Student: The target is a MerR-family transcriptional regulator from Pseudonocardia, possibly just one domain of it, and the binder is a nanobody.

Target sequence: MSDDGSVSIGQAAARSGVSAKAIRLYEARGLLPTTARTATGHRVFDAGDLEVLNFITRAKSAGLRLSEIKTVLEIQRAGRAPCGHVLGLLDDRVAEIDSTMRSLSTLRQRIIELRDRTDRGLEQSGLCSILSAADPSDGLDDDGRAR

Starting nanobody: QVQLVESGGGLVQAGGSLRLSCAASGNIFNIDEMGWYRQTPGSQRELVATIGEGLKASAGNTNYVDSVKGRFTISGDNAKNTVYLQMSSLKPEDTAVYYCNLLFFDIFGSKPQDYWGQGTQVTVSS

Backbone model:
Amino acid sequence: MSDDGSVSIGQAAARSGVSAKAIRLYEARGLLPTTARTATGHRVFDAGDLEVLNFITRAKSAGLRLSEIKTVLEIQRAGRAPCGHVLGLLDDRVAEIDSTMRSLSTLRQRIIELRDRTDRGLEQSGLCSILSAADPSDGLDDDGRAR
Amino acid sequence: QVQLVESGGGLVQAGGSLRLSCAASGNIFNIDEMGWYRQTPGSQRELVATIGEGLKASAGNTNYVDSVKGRFTISGDNAKNTVYLQMSSLKPEDTAVYYCNLLFFDIFGSKPQDYWGQGTQVTVSS
């Protein structure tokens, strides 16, 4: 048991559920700014570091990228209120998801239309002509959107 | 689930070039890092090169082991979740099994996931 609650990277991984490789990445990206080390130079992690790991996990679960999470942590560490920034990031993530959903909805509709055409020609032999009518440009332009 | 498909390994003479590629497929939401590691028999797997989120090759987003700097270049195609390792001026010491690595956060499992490819042999003859 560590006297100050400080733990090794392996113990931090076990307690947080975040792999040691991920912890090292977060450290390398500046999300974990503590510099506490053992006499041999190995990194140690305190209760505050574990709280940051938990926060990163929650923010990642909400769809935030590590660079975005770093900015949120920097605002908080500078003594400023980060929630307005977080709301903007969440809005951006929703917009990205909405765009992807629209693209998938367009693809789904195209597949339904191809399937409907197939009901009219099931006795043909040879290469199936259904996909010959599946011109990728008919319902989709650049990036899978209508122009 | 998530799969890593590596290609591009093989036998090449010293001074030659190879290009490795690794495509990540599956339900991948955010890639935190992709990269290449290598291993010789009896040794631990060592980092070769990594590329961070967005798979953009920039100074703050890539990392190389010293022994390959200037000879190897990592790059990526974010739309395809694919990374490439361009290896030039190859030396016999570069002979190893090269493994693709992916670190991403599985939103549904609420944890980071660490995936490895099967490895591809690179052999550099003198």

Where is the site?

Tutor: It spans target helices bearing Lys21, Arg29, Lys60 and Arg93, and a loop bearing Gly63 and Arg65. Numbering runs sequentially along each chain, without an antibody scheme. All structures and binding outcomes here are computed, and none has been measured.

Student: In the binder's CDR3, Leu103 rests against target Ala22 and Leu25, while Ile107 grazes Lys60, Ser61 and Gly63. Is complex formation favoured or disfavoured by Leu103Gly/Ile107Val?

Tutor: Disfavoured, the prediction says, so the parent sequence stays. Gly103 makes no lasting contact, and Val107 remains peripheral. Lost hydrophobic packing is a plausible cause, though the two swaps aren't separated.

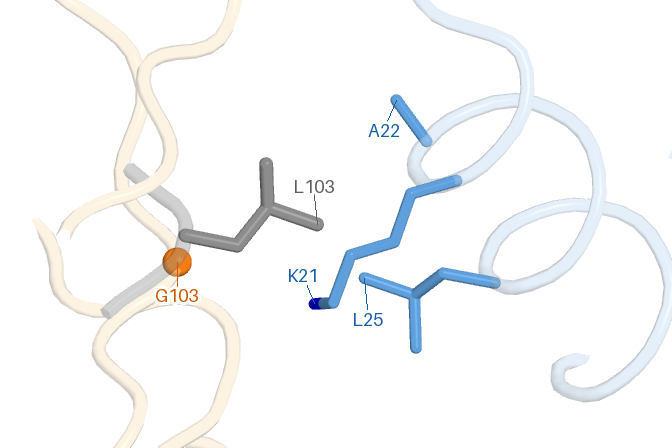
Leu103Gly beside target Lys21, Ala22 and Leu25, with the old side chain gray, the new orange and target residues blue. Only one of the repeated predictions is pictured each time, with dashes for its possible hydrogen bonds; some don't hold up in repeat predictions, and the text doesn't count them.

Student: Phe29 in CDR1 lies against target Gly63 and Arg93. How does binding shift, if at all, with Phe29Leu?

Tutor: Predicted binding hardly shifts, and the swap isn't kept. Leucine only brushes that area, and binder Ser110 loses its hydrogen bond to target Ser61. Binder Asn30 trades a bond to target Gly63 for one to Lys60, which may compensate.

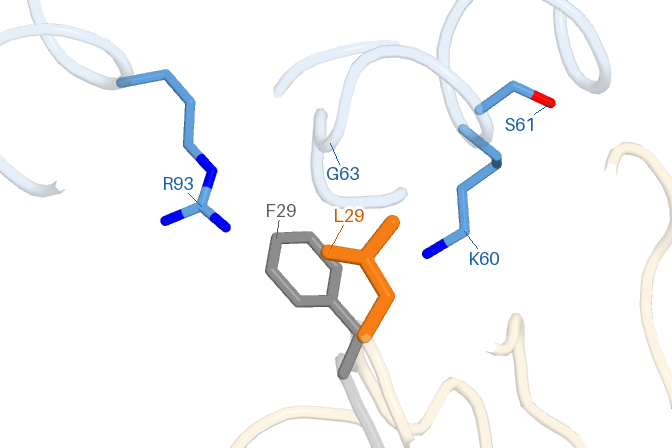
Phe29Leu near target Lys60, Ser61, Gly63 and Arg93.

Student: Gly54 in CDR2 has no stable contact, and Asn101 in CDR3 hydrogen-bonds to target Lys21. Is Gly54Asp/Asn101Glu better, worse or the same?

Tutor: Better, as modelled, and both swaps enter the parent sequence. Asp54 forms a salt bridge with target Arg65, and Glu101 lies against Lys21. Acids probably suit these basic neighbours, but neither swap can take sole credit.

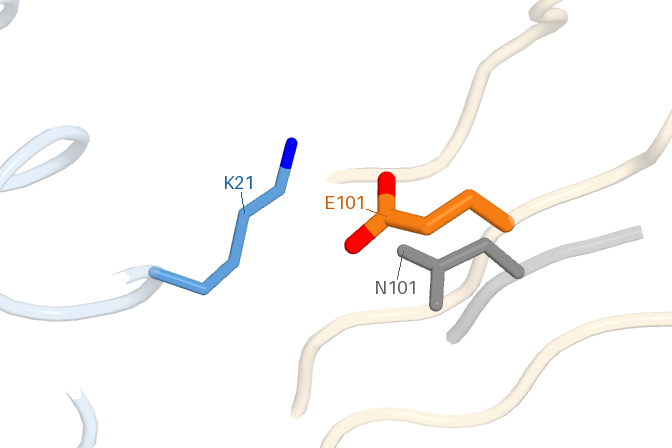
Asn101Glu beside target Lys21.

Student: Binder Asn30 now just skims target Gly63 and Arg65, while Asp54 has that salt bridge. Does Asn30Tyr/Asp54Trp favour the complex?

Tutor: It is strongly disfavoured in the prediction, with no reliable placement of the binder. Losing the charge pair or crowding the target loop with two large rings could explain it.

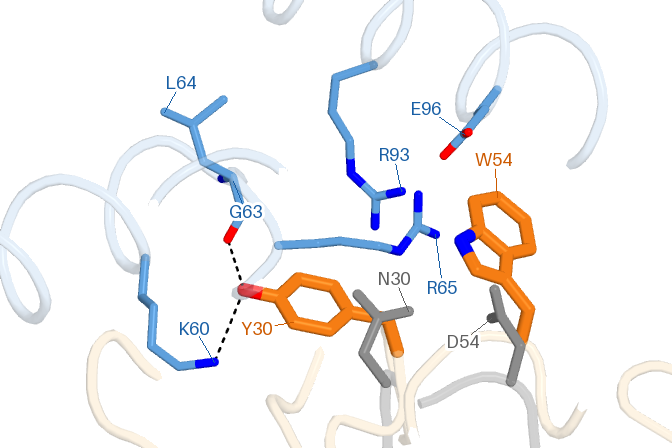
Asn30Tyr/Asp54Trp around target Gly63, Leu64, Arg65 and Arg93.

Student: Phe105 in CDR3 sits against target Thr57, Lys60 and Ser61. How does binding shift with Asn30Gln/Phe105Glu, which also changes that lightly touching asparagine?

Tutor: Sharply downward, by computation, and the binder's position is uncertain. Even near a lysine, an acid may be a poor substitute for a packed ring, although Gln30 could contribute.

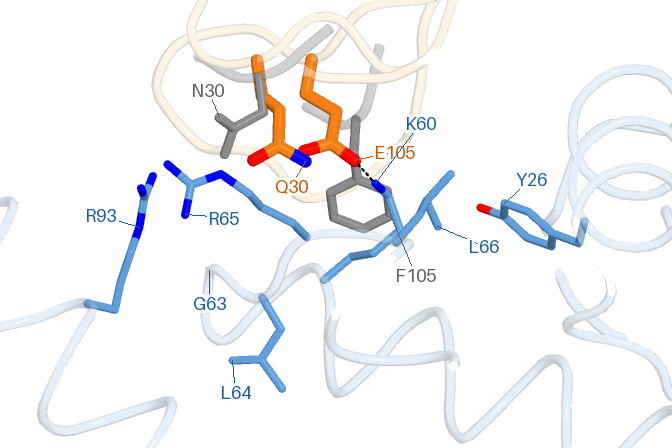
Asn30Gln/Phe105Glu around target Tyr26, Lys60, Gly63 and Arg65.

Student: Phe105Tyr adds just a hydroxyl to that ring. Is this mutant better, worse or the same?

Tutor: It is predicted to be far worse. Tyrosine keeps the same neighbours and adds a hydrogen bond to the target's Thr57 backbone, but binder Phe29 loses target Arg93 and binder Ser110 loses its bond to Ser61. Accommodating the hydroxyl may disturb the surrounding fit.

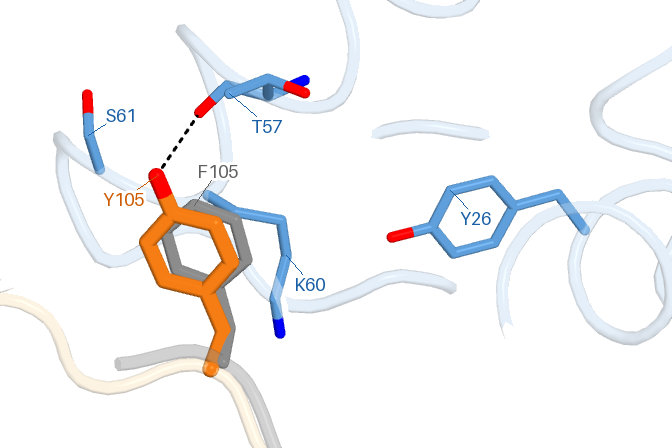
Phe105Tyr beside target Tyr26, Thr57, Lys60 and Ser61.

Student: Is the complex favoured by Phe105Leu, a smaller hydrophobe in the same spot?

Tutor: The model strongly disfavours it and finds no convincing arrangement. With tyrosine's result, this suggests the spot needs phenylalanine's flat, nonpolar shape, and hydrophobicity alone is insufficient.

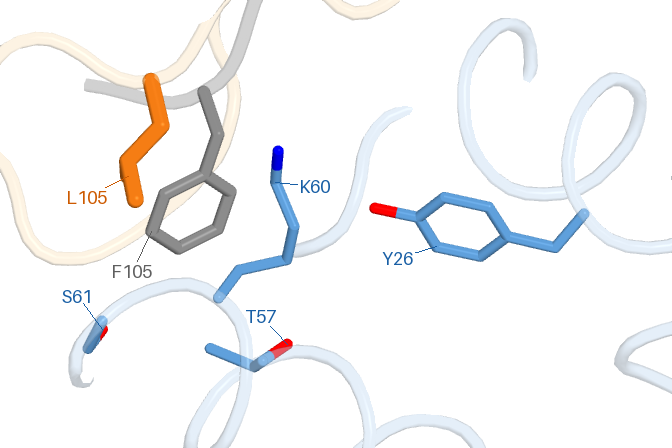
Phe105Leu beside target Tyr26, Thr57, Lys60 and Ser61.

Student: Glu53 in CDR2 lies along target Arg65 and hydrogen-bonds to Ser67 and the Leu66 backbone. Binder Ser110 bonds to target Ser61. Which way does Glu53Gln/Ser110Asn shift binding?

Tutor: Steeply downward in the prediction, leaving no dependable structure. Glutamine keeps glutamate's size but loses its charge and one acceptor oxygen, which may matter at this loop. Asn110 could also be responsible.

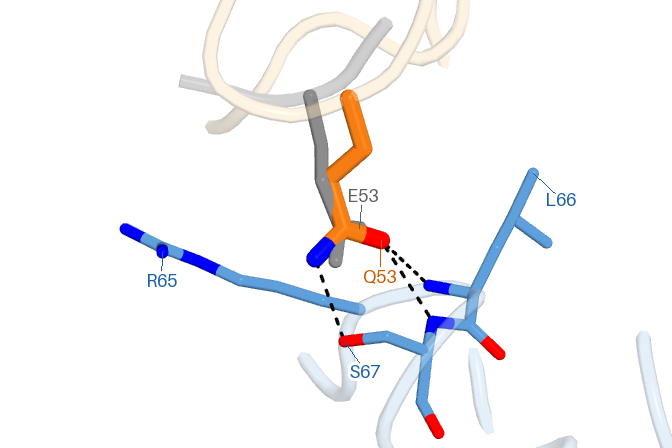
Glu53Gln beside target Arg65, Leu66 and Ser67.

Student: Binder Ile107 makes only glancing contact with target Lys60 and Ser61. Is Ile107Ala better, worse or the same?

Tutor: Worse, as computed. Alanine has no persistent target contact, and binder Ser110 loses its bond to Ser61. The contacts explain this poorly, but isoleucine may help shape CDR3.

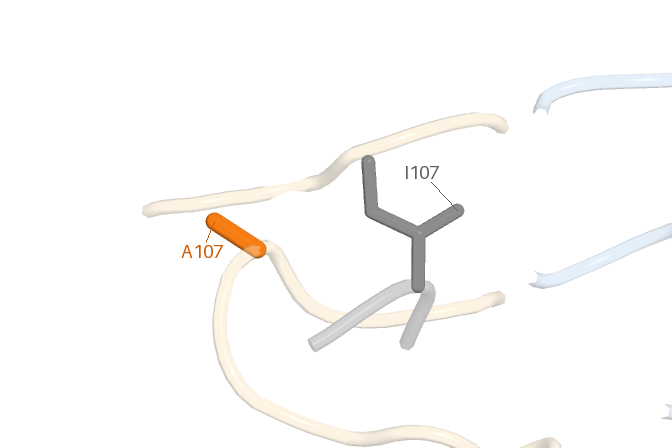
Ile107Ala, with the old binder laid onto the new pose and no target residue near enough to draw.

Student: Asp32 in CDR1 forms a salt bridge with target Lys60 and touches Leu66, while binder Asp54 pairs with target Arg65. Is the complex favoured by Asp32Val/Asp54Gln?

Tutor: Heavily disfavoured, according to the model, which cannot place the binder with confidence. Both acids are gone, so lost charge pairing is a likely reason, though this mutant can't apportion it.

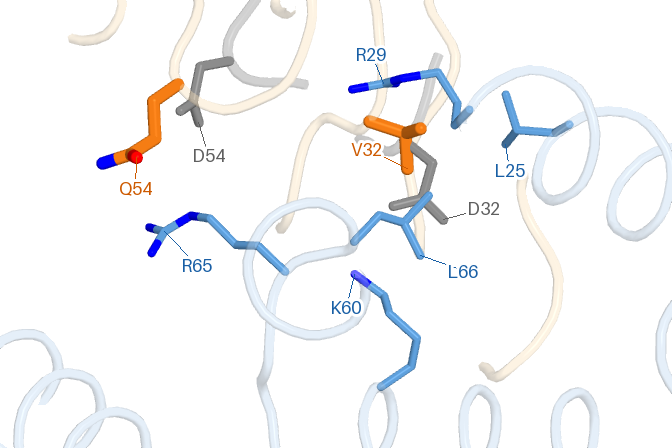
Asp32Val/Asp54Gln around target Arg29, Lys60, Arg65 and Leu66.

Student: Back at binder Glu53, with its hydrogen bonds to target Leu66 and Ser67, how does binding shift with Glu53Tyr?

Tutor: Predicted binding falls a long way, and no trustworthy pose emerges. This swap stands alone, so position 53 itself matters. A bulky neutral ring presumably can't reproduce the carboxylate's bonds.

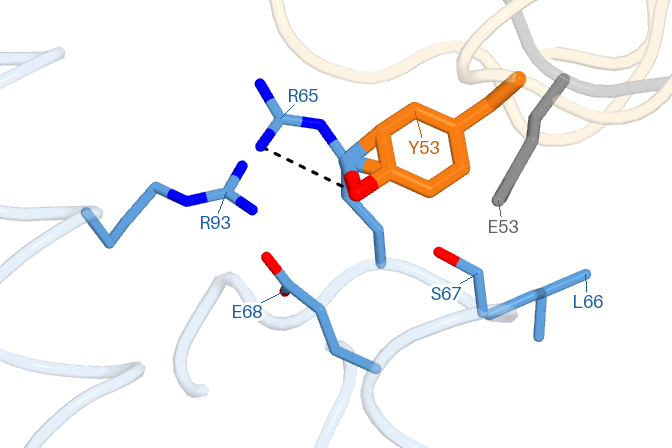
Glu53Tyr near target Arg65, Leu66, Ser67 and Glu68.

Student: Ile107Lys/Ser110Asn replaces the isoleucine skimming target Lys60 and the serine bonded to target Ser61. Better, worse or the same?

Tutor: Much worse, in the prediction. Lys107 finds no steady partner, and Asn110 merely grazes target Thr57 and Ser61. The missing bond or extra positive charge near a basic surface could be the cause.

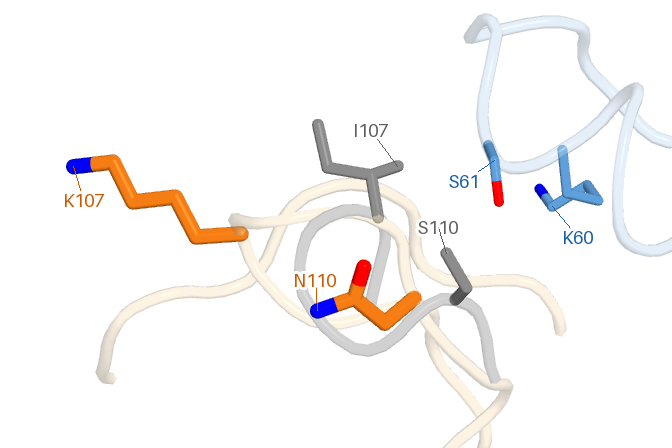
Ile107Lys/Ser110Asn near target Lys60 and Ser61.

Student: Does Asp32Val alone, replacing the partner of target Lys60 and Leu66, favour the complex?

Tutor: It is computed to disfavour it strongly, again without a credible pose. So this swap does great damage even with binder Asp54 intact, probably because valine cannot pair with the lysine.

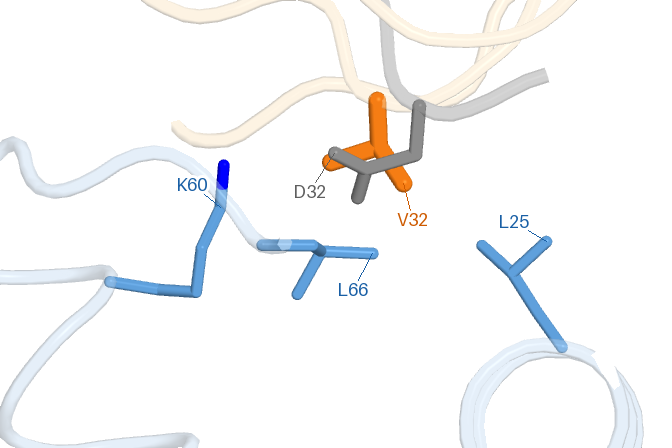
Asp32Val beside target Leu25, Lys60 and Leu66.

Student: Pro112 in CDR3 nestles against target Val18 and Ala22. How does binding shift with Pro112Trp?

Tutor: Far upward, as predicted, and Trp112 joins the parent sequence. It packs against target Ala22, Leu25, Tyr26, Lys60 and Leu66, and hydrogen-bonds to Tyr26. The large ring seems to fill a mostly hydrophobic hollow that proline only bordered. Some neighbouring contacts are lost, but binder Asp114 gains a salt bridge with target Lys21, and binder Asp32 a backbone hydrogen bond with Arg29.

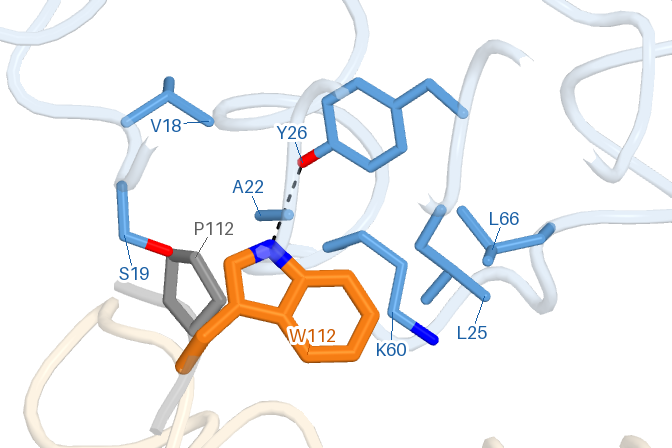
Pro112Trp among target Val18, Ala22, Leu25, Tyr26, Lys60 and Leu66.

Student: Binder Glu53 still bonds to target Leu66 and Ser67, and binder Leu103 now touches only target Leu25. Is Glu53Arg/Leu103Met better, worse or the same?

Tutor: Far worse, the model says. Arg53 loses those bonds and puts positive charge beside target Arg65, while Met103 contacts Lys21 instead of Leu25. Repulsion fits the other results at position 53, though methionine may share the blame.

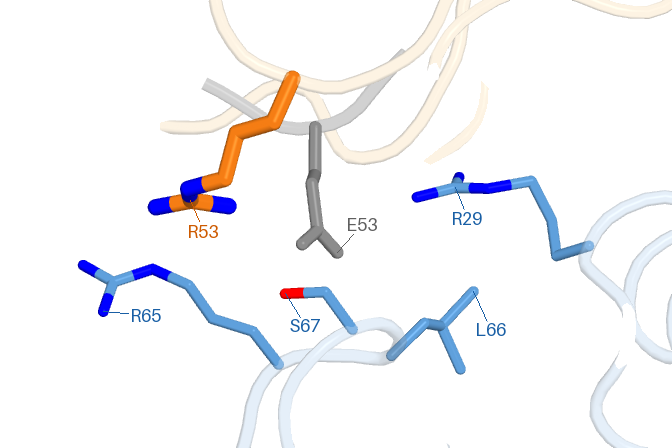
Glu53Arg near target Arg29, Arg65, Leu66 and Ser67.

Student: Which design comes out best overall?

Tutor: The one carrying Gly54Asp/Asn101Glu/Pro112Trp. It is predicted to bind far better than the start, with a confidently modelled interface.

Final nanobody: QVQLVESGGGLVQAGGSLRLSCAASGNIFNIDEMGWYRQTPGSQRELVATIGEDLKASAGNTNYVDSVKGRFTISGDNAKNTVYLQMSSLKPEDTAVYYCELLFFDIFGSKWQDYWGQGTQVTVSS

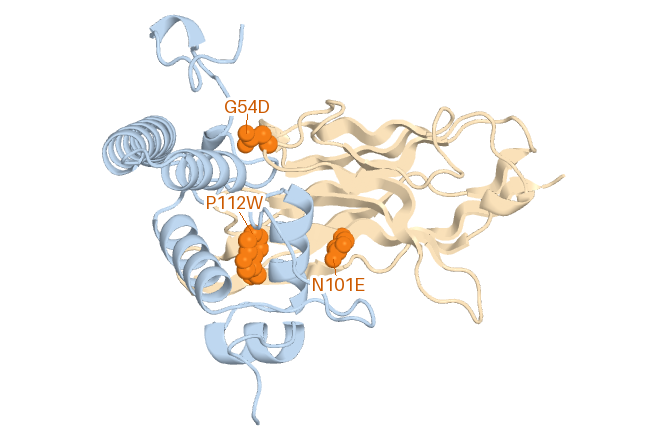
The final complex, target pale blue and binder pale orange, with side chains that differ from the start as orange spheres.

Student: So what does this target want from a binder?

Tutor: The predictions favour a hydrophobic centre surrounded by acids. At the centre, binder Trp112 fills the space by target Leu25, Tyr26 and Leu66, and Phe105 lies against Thr57, Lys60 and Ser61.

Around them, binder Asp32 pairs with target Lys60, and Glu53 bonds to Leu66 and Ser67. Binder Asp54 and Glu101, supported only as a pair, form salt bridges with target Arg65 and Lys21 in the final model. Ile107 is worth keeping, as are Leu103 and Ser110 on less direct evidence, while position 29 tolerates leucine.

The predictions argue against removing the acid at 32 or 53, bringing positive charge near target Arg65, or replacing Phe105, even with a close relative.